# Fitting an antibody to a putative zinc-finger protein

## The starting design

The starting design is an antibody Fv set against a largely helical surface of a putative zinc-finger domain-containing protein from an Acidobacteriota bacterium.

Target sequence: MKSAIEHAPWQEAMDHSEAVRMQAAARYVLGELSPVLREEYEKHFFACAACAVDVQAVAAFVDNVREVLRHCASEKRRLRNF

Starting design: VH: EVQLVESGGGLVQPGGSLRLSCAASGFTFDSPEMHWVRQAPGKGLEWVAVILIRYQQAAYADSVKGRFTISADTSKNTAYLQMNSLRAEDTAVYYCARNWNPFYRNMSYWGQGTLVTVSS VL: DIQMTQSPSSLSASVGDRVTITCRASQDIYLNLAWYQQKPGKAPKLLIYSAYRLESGVPSRFSGSGSGTDFTLTISSLQPEDFATYYCQQQLLARQTFGQGTKVEIK

The two are predicted to dock like this:
Amino acid sequence: MKSAIEHAPWQEAMDHSEAVRMQAAARYVLGELSPVLREEYEKHFFACAACAVDVQAVAAFVDNVREVLRHCASEKRRLRNF
Amino acid sequence: EVQLVESGGGLVQPGGSLRLSCAASGFTFDSPEMHWVRQAPGKGLEWVAVILIRYQQAAYADSVKGRFTISADTSKNTAYLQMNSLRAEDTAVYYCARNWNPFYRNMSYWGQGTLVTVSS
Amino acid sequence: DIQMTQSPSSLSASVGDRVTITCRASQDIYLNLAWYQQKPGKAPKLLIYSAYRLESGVPSRFSGSGSGTDFTLTISSLQPEDFATYYCQQQLLARQTFGQGTKVEIK
């Protein structure tokens, strides 16, 4: 972890530029934010349209990947059942 | 199983107050938001308020700001809508609703609604 | 505030018809749009989110399309249980807004 934000306990509310720089949307969707950063990001995401776009785009990407992986796993299972 | 049950509706005179409750059961705290949406008789849906439950942060429709207050008691899995200075145009069925997935702002769970009638 | 405008306000159709309802946002909302169905005396039911994603348990005859400001809900073959009122909702801002609704009636 190279972000200084997680080590500043008196840090103010996260702004959008900081969120983008630390890739907060992707880390949020993947469950990779610390509890402190998740709280700060959820509060920011609540009020920030640009972060809402980012979160939904990442979530959609993750959901698409999971659907592809489920399909691939199902095909492997069918091919192995002889 | 997720359930949302509204209560506290009734008849009230203009200028009066009511408190609505939304009791939730069978859900996990994956989604932080809970909403109130109202529907006047014969009319469409109107969003009223949202609370970010874990942090008690809220936002309001302009039509109710300053008169309504949304809150939550996490120990009881219950959200509230305190409605003050009620007006005839506040007459509606009030629904509570929440999203299933915190990453999308859609309302996948709805209660059955509670009727508020503001009349002389 | 993001205003959502639906058209038509109502329509009449027969079982088996293809039905198209449109929704226009006053500004770019990207893919952040949901569609709801509501029957009289009932709470709204989510059909589609993120413009095109079908909610679990919703029949495949429902589909959504569009992005930016112009969105469409399509019912490919109308069934008796589809006579209802349909609402779009922008899901971008915490200050949510709904369209005025489109009532689908039996011809």

All structures and outcomes here are computed predictions, and none has been measured. The prefixes H: and L: mark the antibody's heavy and light chains, and unprefixed residues belong to the target. Numbering is sequential along each chain.

CDR-H2 lies along target residues E39, E42, K43 and F46. In CDR-H3, H:F103 rests among Y28, V29, V55 and A59, while H:Y104 reaches D63. The light chain covers A49, V53 and Q56 and extends to N64. Each variant is made from the reference, the best design so far, and compared with it.

## The light-chain edge and the flank of CDR-H2

Problem: What does L:L92F do in CDR-L3?

Solution: The mutation is predicted to be damaging. The original leucine leans against A49, but the variant yields no reliable pose from which to read new contacts. A rigid ring may be hard to fit here, though that is only an inference. L:L92 stays.

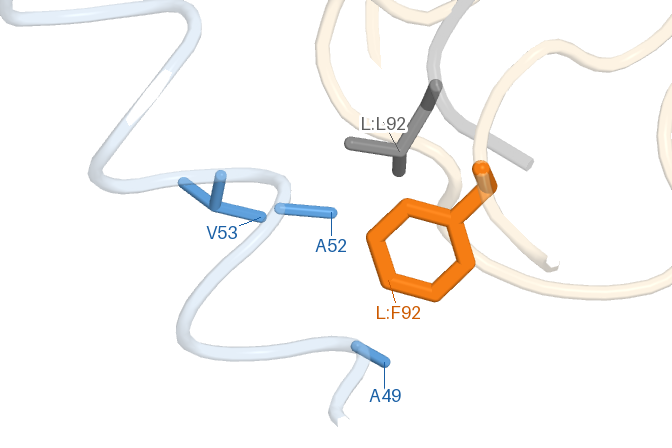
L:L92F near target A49, A52 and V53, with the old side chain in gray, the new one in orange and target residues in blue. Each close-up shows one of several predicted models, with close polar atoms joined by dashes; some don't hold up in repeat predictions, and the text doesn't count them.

Problem: How does L:Y30M fare in CDR-L1?

Solution: It is predicted to be tolerated, with no clear gain. Methionine meets V53 as tyrosine does, suggesting that this contact needs no ring. Elsewhere, H:Y104 loses its packing with Q56, L:L92 leaves A49, and L:R53 loses a hydrogen bond to the A60 backbone. The reference is unchanged.

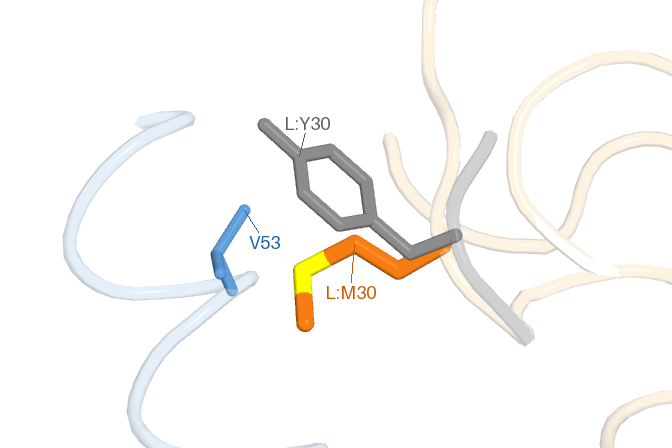
L:Y30M beside target V53.

Problem: What follows from H:A58R in CDR-H2?

Solution: The variant ranks about level with the reference. Alanine only grazes F46, and arginine finds no lasting partner on the target, so its length and charge appear to go unused. The bond from L:R53 to the A60 backbone also drops out. Alanine is kept.

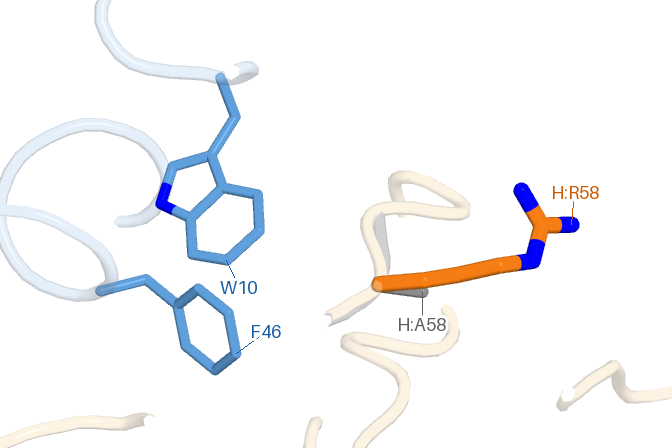
H:A58R with target W10 and F46.

## Around V53 and F46

Problem: What is the effect of L:N32M in CDR-L1?

Solution: Predicted affinity increases. Asparagine touches Q56 and hydrogen-bonds to it. Methionine gives up that bond but lies across A52, V53 and Q56. A flexible, nonpolar side chain plausibly suits this patch because it covers the alanine and valine as well. This variant becomes the reference.

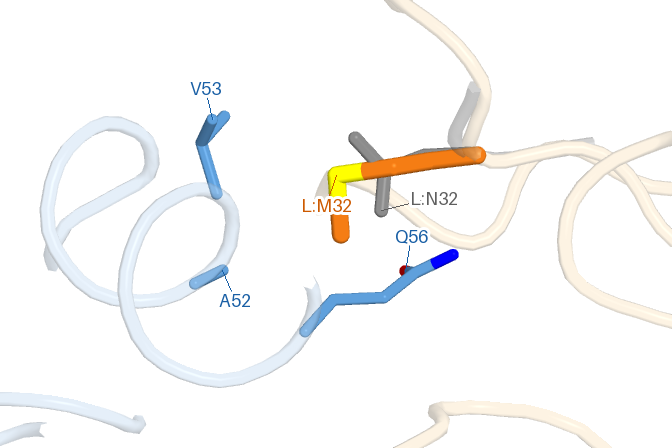
L:N32M with target A52, V53 and Q56.

Problem: How does the calculation judge L:A94T in CDR-L3?

Solution: It favors the mutation. Threonine keeps alanine's contact with F46 and adds a hydrogen bond to that residue's backbone, while H:R105 gains contact with A52. Having both a methyl and a hydroxyl probably helps where a nonpolar ring and polar backbone lie together. L:T94 is carried forward.

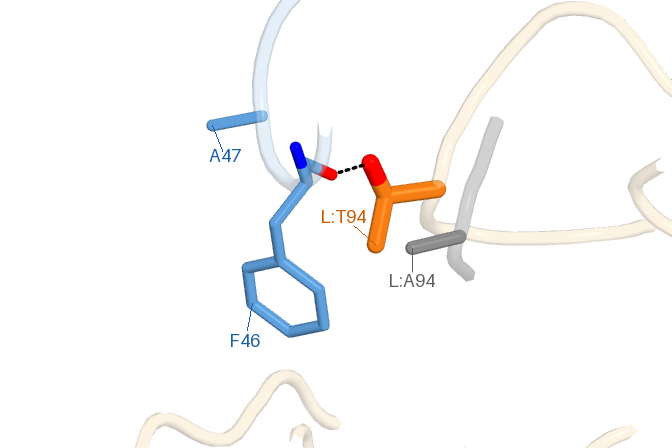
L:A94T with target F46 and A47.

Problem: What happens with L:Y30N in CDR-L1?

Solution: Predicted affinity is essentially unchanged. Asparagine still reaches V53, although it is smaller and more polar than tyrosine. Together with the methionine result, this suggests a permissive position. The reference keeps tyrosine.

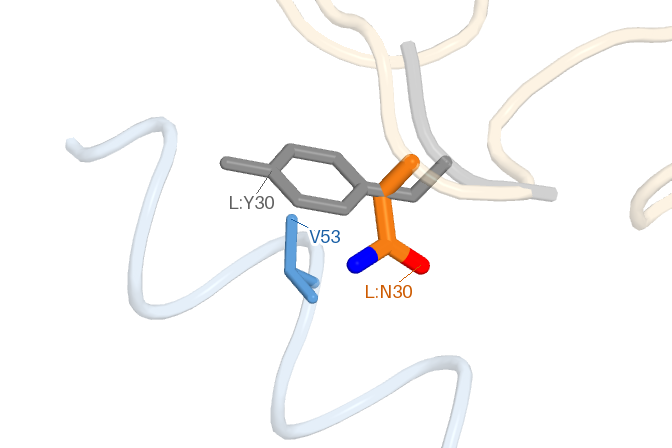
L:Y30N beside target V53.

Problem: Where does H:L52N, in CDR-H2, rank?

Solution: It ranks higher and becomes the reference. Both leucine and asparagine contact F46, so the visible differences lie elsewhere. H:Q57 gains a hydrogen bond to the K43 backbone, H:A59 meets F46, and H:Y104 bonds to the backbone of target A59. Replacing the branched, nonpolar side chain with an amide may let the surrounding loops settle more favorably.

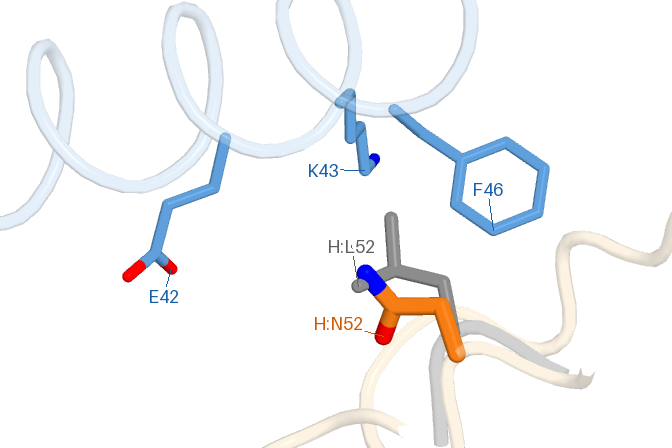
H:L52N with target E42, K43 and F46.

## The heavy-chain loops

Problem: What does H:F103Y change in CDR-H3?

Solution: The mutation is predicted to be tolerated, ranking about the same. Tyrosine keeps phenylalanine's contacts with Y28, V29, V55 and A59 and adds a hydrogen bond to the V29 backbone. That bond may only repay the cost of taking a hydroxyl out of water. Phenylalanine remains.

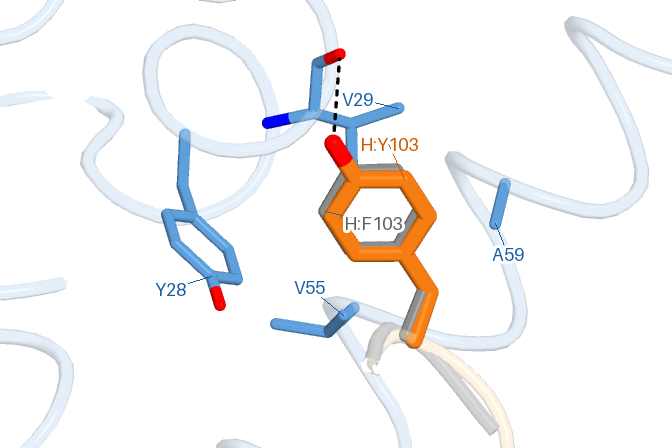
H:F103Y among target Y28, V29, V55 and A59.

Problem: How does H:A58T fare in CDR-H2?

Solution: The calculation shows no real preference. Threonine, like alanine, only brushes F46. Nearby, H:E33 gains contact with F46 as H:A59 loses it. With arginine also neutral, H:A58 seems peripheral to the interface, and it stays.

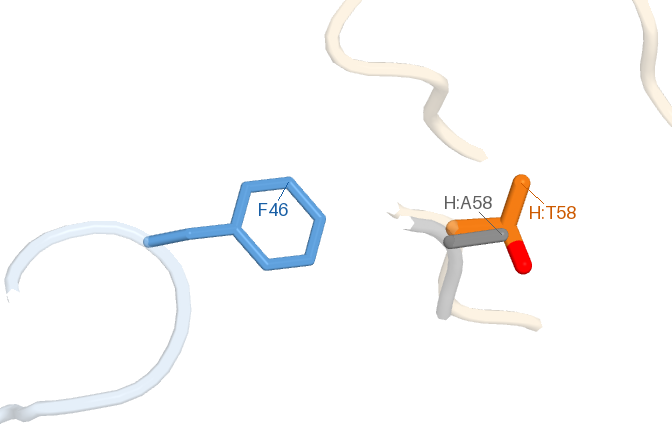
H:A58T near target F46.

Problem: What comes of H:N52Q, which lengthens this CDR-H2 side chain by one carbon?

Solution: Predicted affinity holds steady. Glutamine touches F46 as asparagine does, and H:E33 again replaces H:A59 against that residue. Since either amide serves, the earlier gain over leucine may owe more to polarity or shape than to exact length. Asparagine is retained.

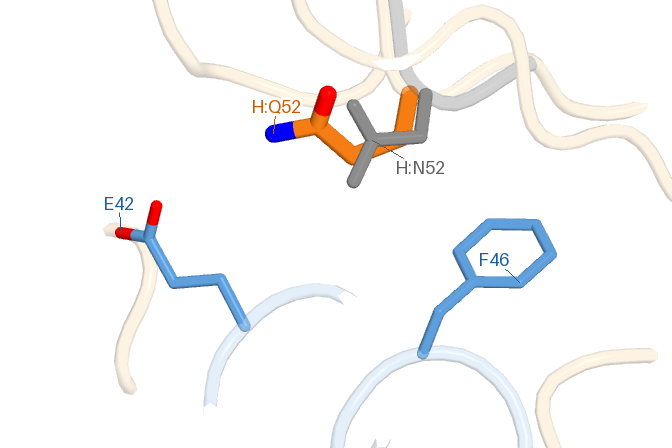
H:N52Q with target E42 and F46.

Problem: What is the result of H:F103L in CDR-H3?

Solution: Predicted affinity decreases. Leucine still reaches Y28, V29, V55 and A59, but L:R53 loses contact with A60 and L:Q91 loses its hydrogen bond to Q56. The smaller side chain probably fills the site less well than a flat ring, even with the same neighbors. The mutation is dropped.

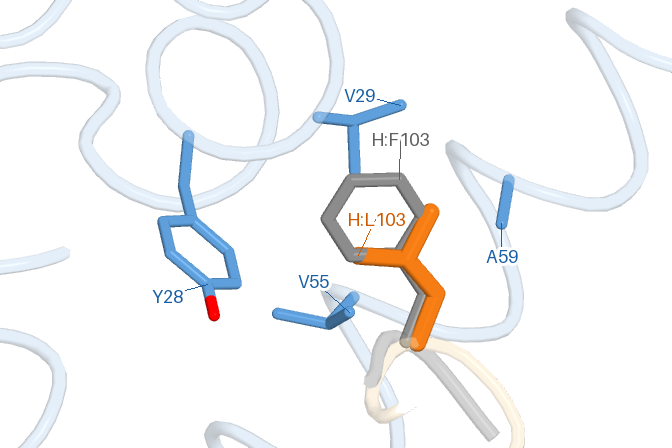
H:F103L among target Y28, V29, V55 and A59.

## Along the helix from A52 to N64

Problem: What happens when L:M32N restores the starting residue in CDR-L1?

Solution: The calculation disfavors it. Where methionine lies firmly against A52, V53 and Q56, asparagine only skims them. H:R105 also loses A52, and L:R53 loses A60. The reversal supports the idea that this patch prefers longer, nonpolar cover, even after the other adopted mutations. Methionine stays.

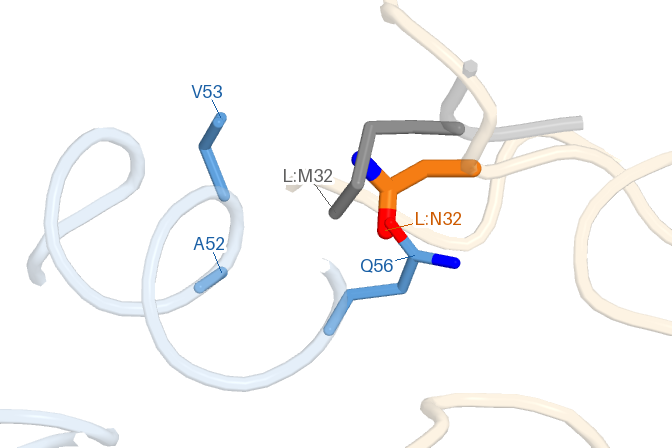
L:M32N with target A52, V53 and Q56.

Problem: How does H:F103I compare in CDR-H3?

Solution: It ranks far lower. Isoleucine keeps V55 and A59 and picks up Q56, including a backbone hydrogen bond, but loses phenylalanine's contacts with Y28 and V29. H:Y104 loses both its packing and its bond with target A59, and H:A59 leaves F46. Isoleucine branches close to the backbone, which may limit its reach and disturb the loop more than leucine does. H:F103 is kept.

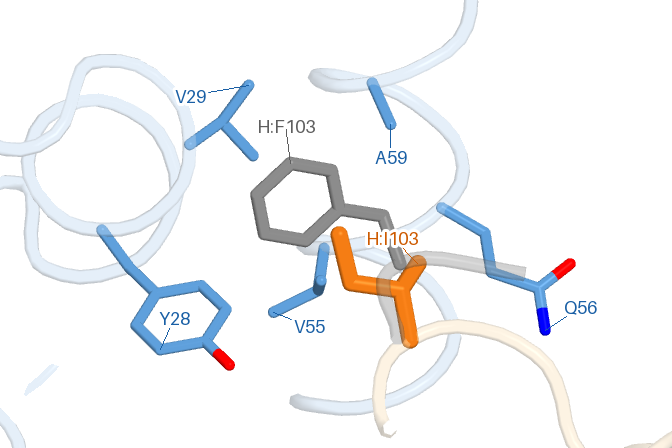
H:F103I with target Y28, V29, V55, Q56 and A59.

Problem: What does L:Y30N do in CDR-L1 now that the reference carries H:N52?

Solution: Once more it is predicted to be tolerated without benefit. Asparagine preserves tyrosine's contact with V53, and H:E33 takes over from H:A59 at F46. That exchange recurs in unrelated neutral variants, so it probably matters little. The reference is unchanged.

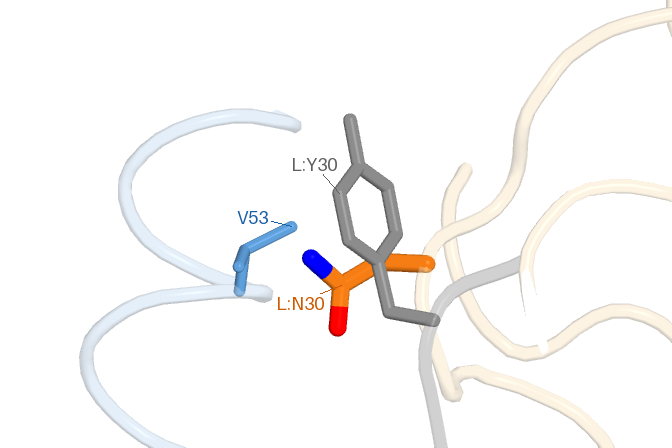
L:Y30N next to target V53.

Problem: What is the effect of L:Y52N in CDR-L2?

Solution: The variant ranks about the same. In the reference, tyrosine hydrogen-bonds to N64, whereas the shorter asparagine makes no consistent target contact. L:S50 gains contact with Q56 and L:R53 forms a salt bridge with D63, while H:Y104 loses its bond to the target A59 backbone. These changes may offset one another. Tyrosine stays.

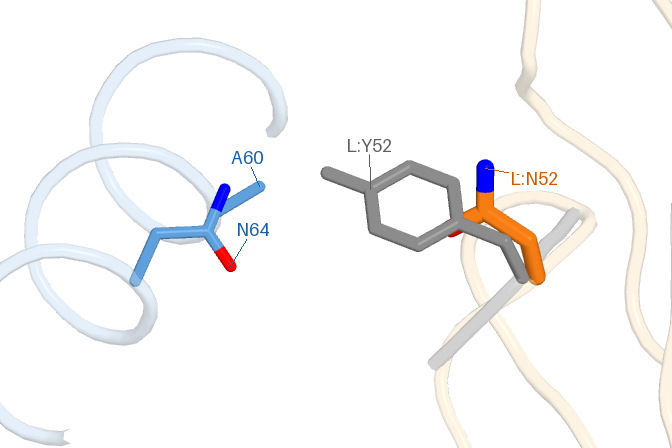
L:Y52N with target A60 and N64.

## The resulting complex

The best design overall carries L:N32M, L:A94T and H:L52N. It ranks far higher than the start in the calculation, although its predicted interface is only moderately confident.

Final design: VH: EVQLVESGGGLVQPGGSLRLSCAASGFTFDSPEMHWVRQAPGKGLEWVAVINIRYQQAAYADSVKGRFTISADTSKNTAYLQMNSLRAEDTAVYYCARNWNPFYRNMSYWGQGTLVTVSS VL: DIQMTQSPSSLSASVGDRVTITCRASQDIYLMLAWYQQKPGKAPKLLIYSAYRLESGVPSRFSGSGSGTDFTLTISSLQPEDFATYYCQQQLLTRQTFGQGTKVEIK

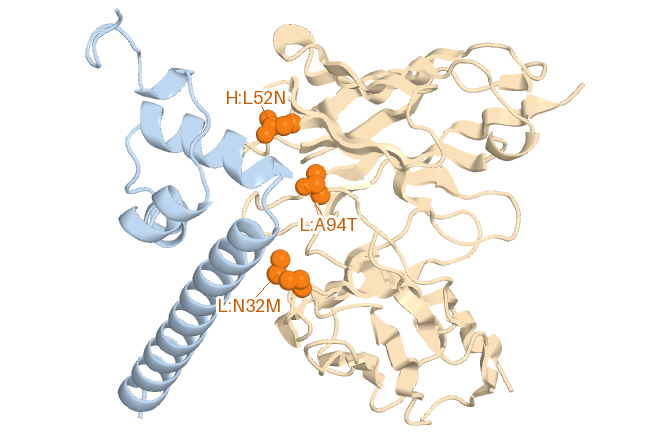
The whole final complex, with the target in pale blue, the binder in pale orange and side chains that differ from the start as orange spheres.

## What this target wants from a binder

The predictions favor an aromatic ring against Y28, V29, V55 and A59, supplied by H:F103 or equally by tyrosine. Across A52, V53 and Q56 they favor a long, nonpolar side chain such as L:M32. Around F46 they favor polar residues that can also pack: L:T94, which bonds to the backbone, and an amide such as H:N52 or glutamine.

Other modelled contacts include H:Y55 with E42, H:Y104 with D63, H:R105 with the F45 and F46 backbone, and L:R53 with N64 and E67. No variant mutates these antibody residues, so their individual worth is unknown. L:Y30, L:Y52 and H:A58 accept the replacements tried without predicted gain.

The calculations argue against phenylalanine in place of L:L92, asparagine in place of L:M32, and leucine or especially isoleucine in place of H:F103. On this surface, they appear to reward good coverage of the nonpolar patches more reliably than an extra hydrogen bond.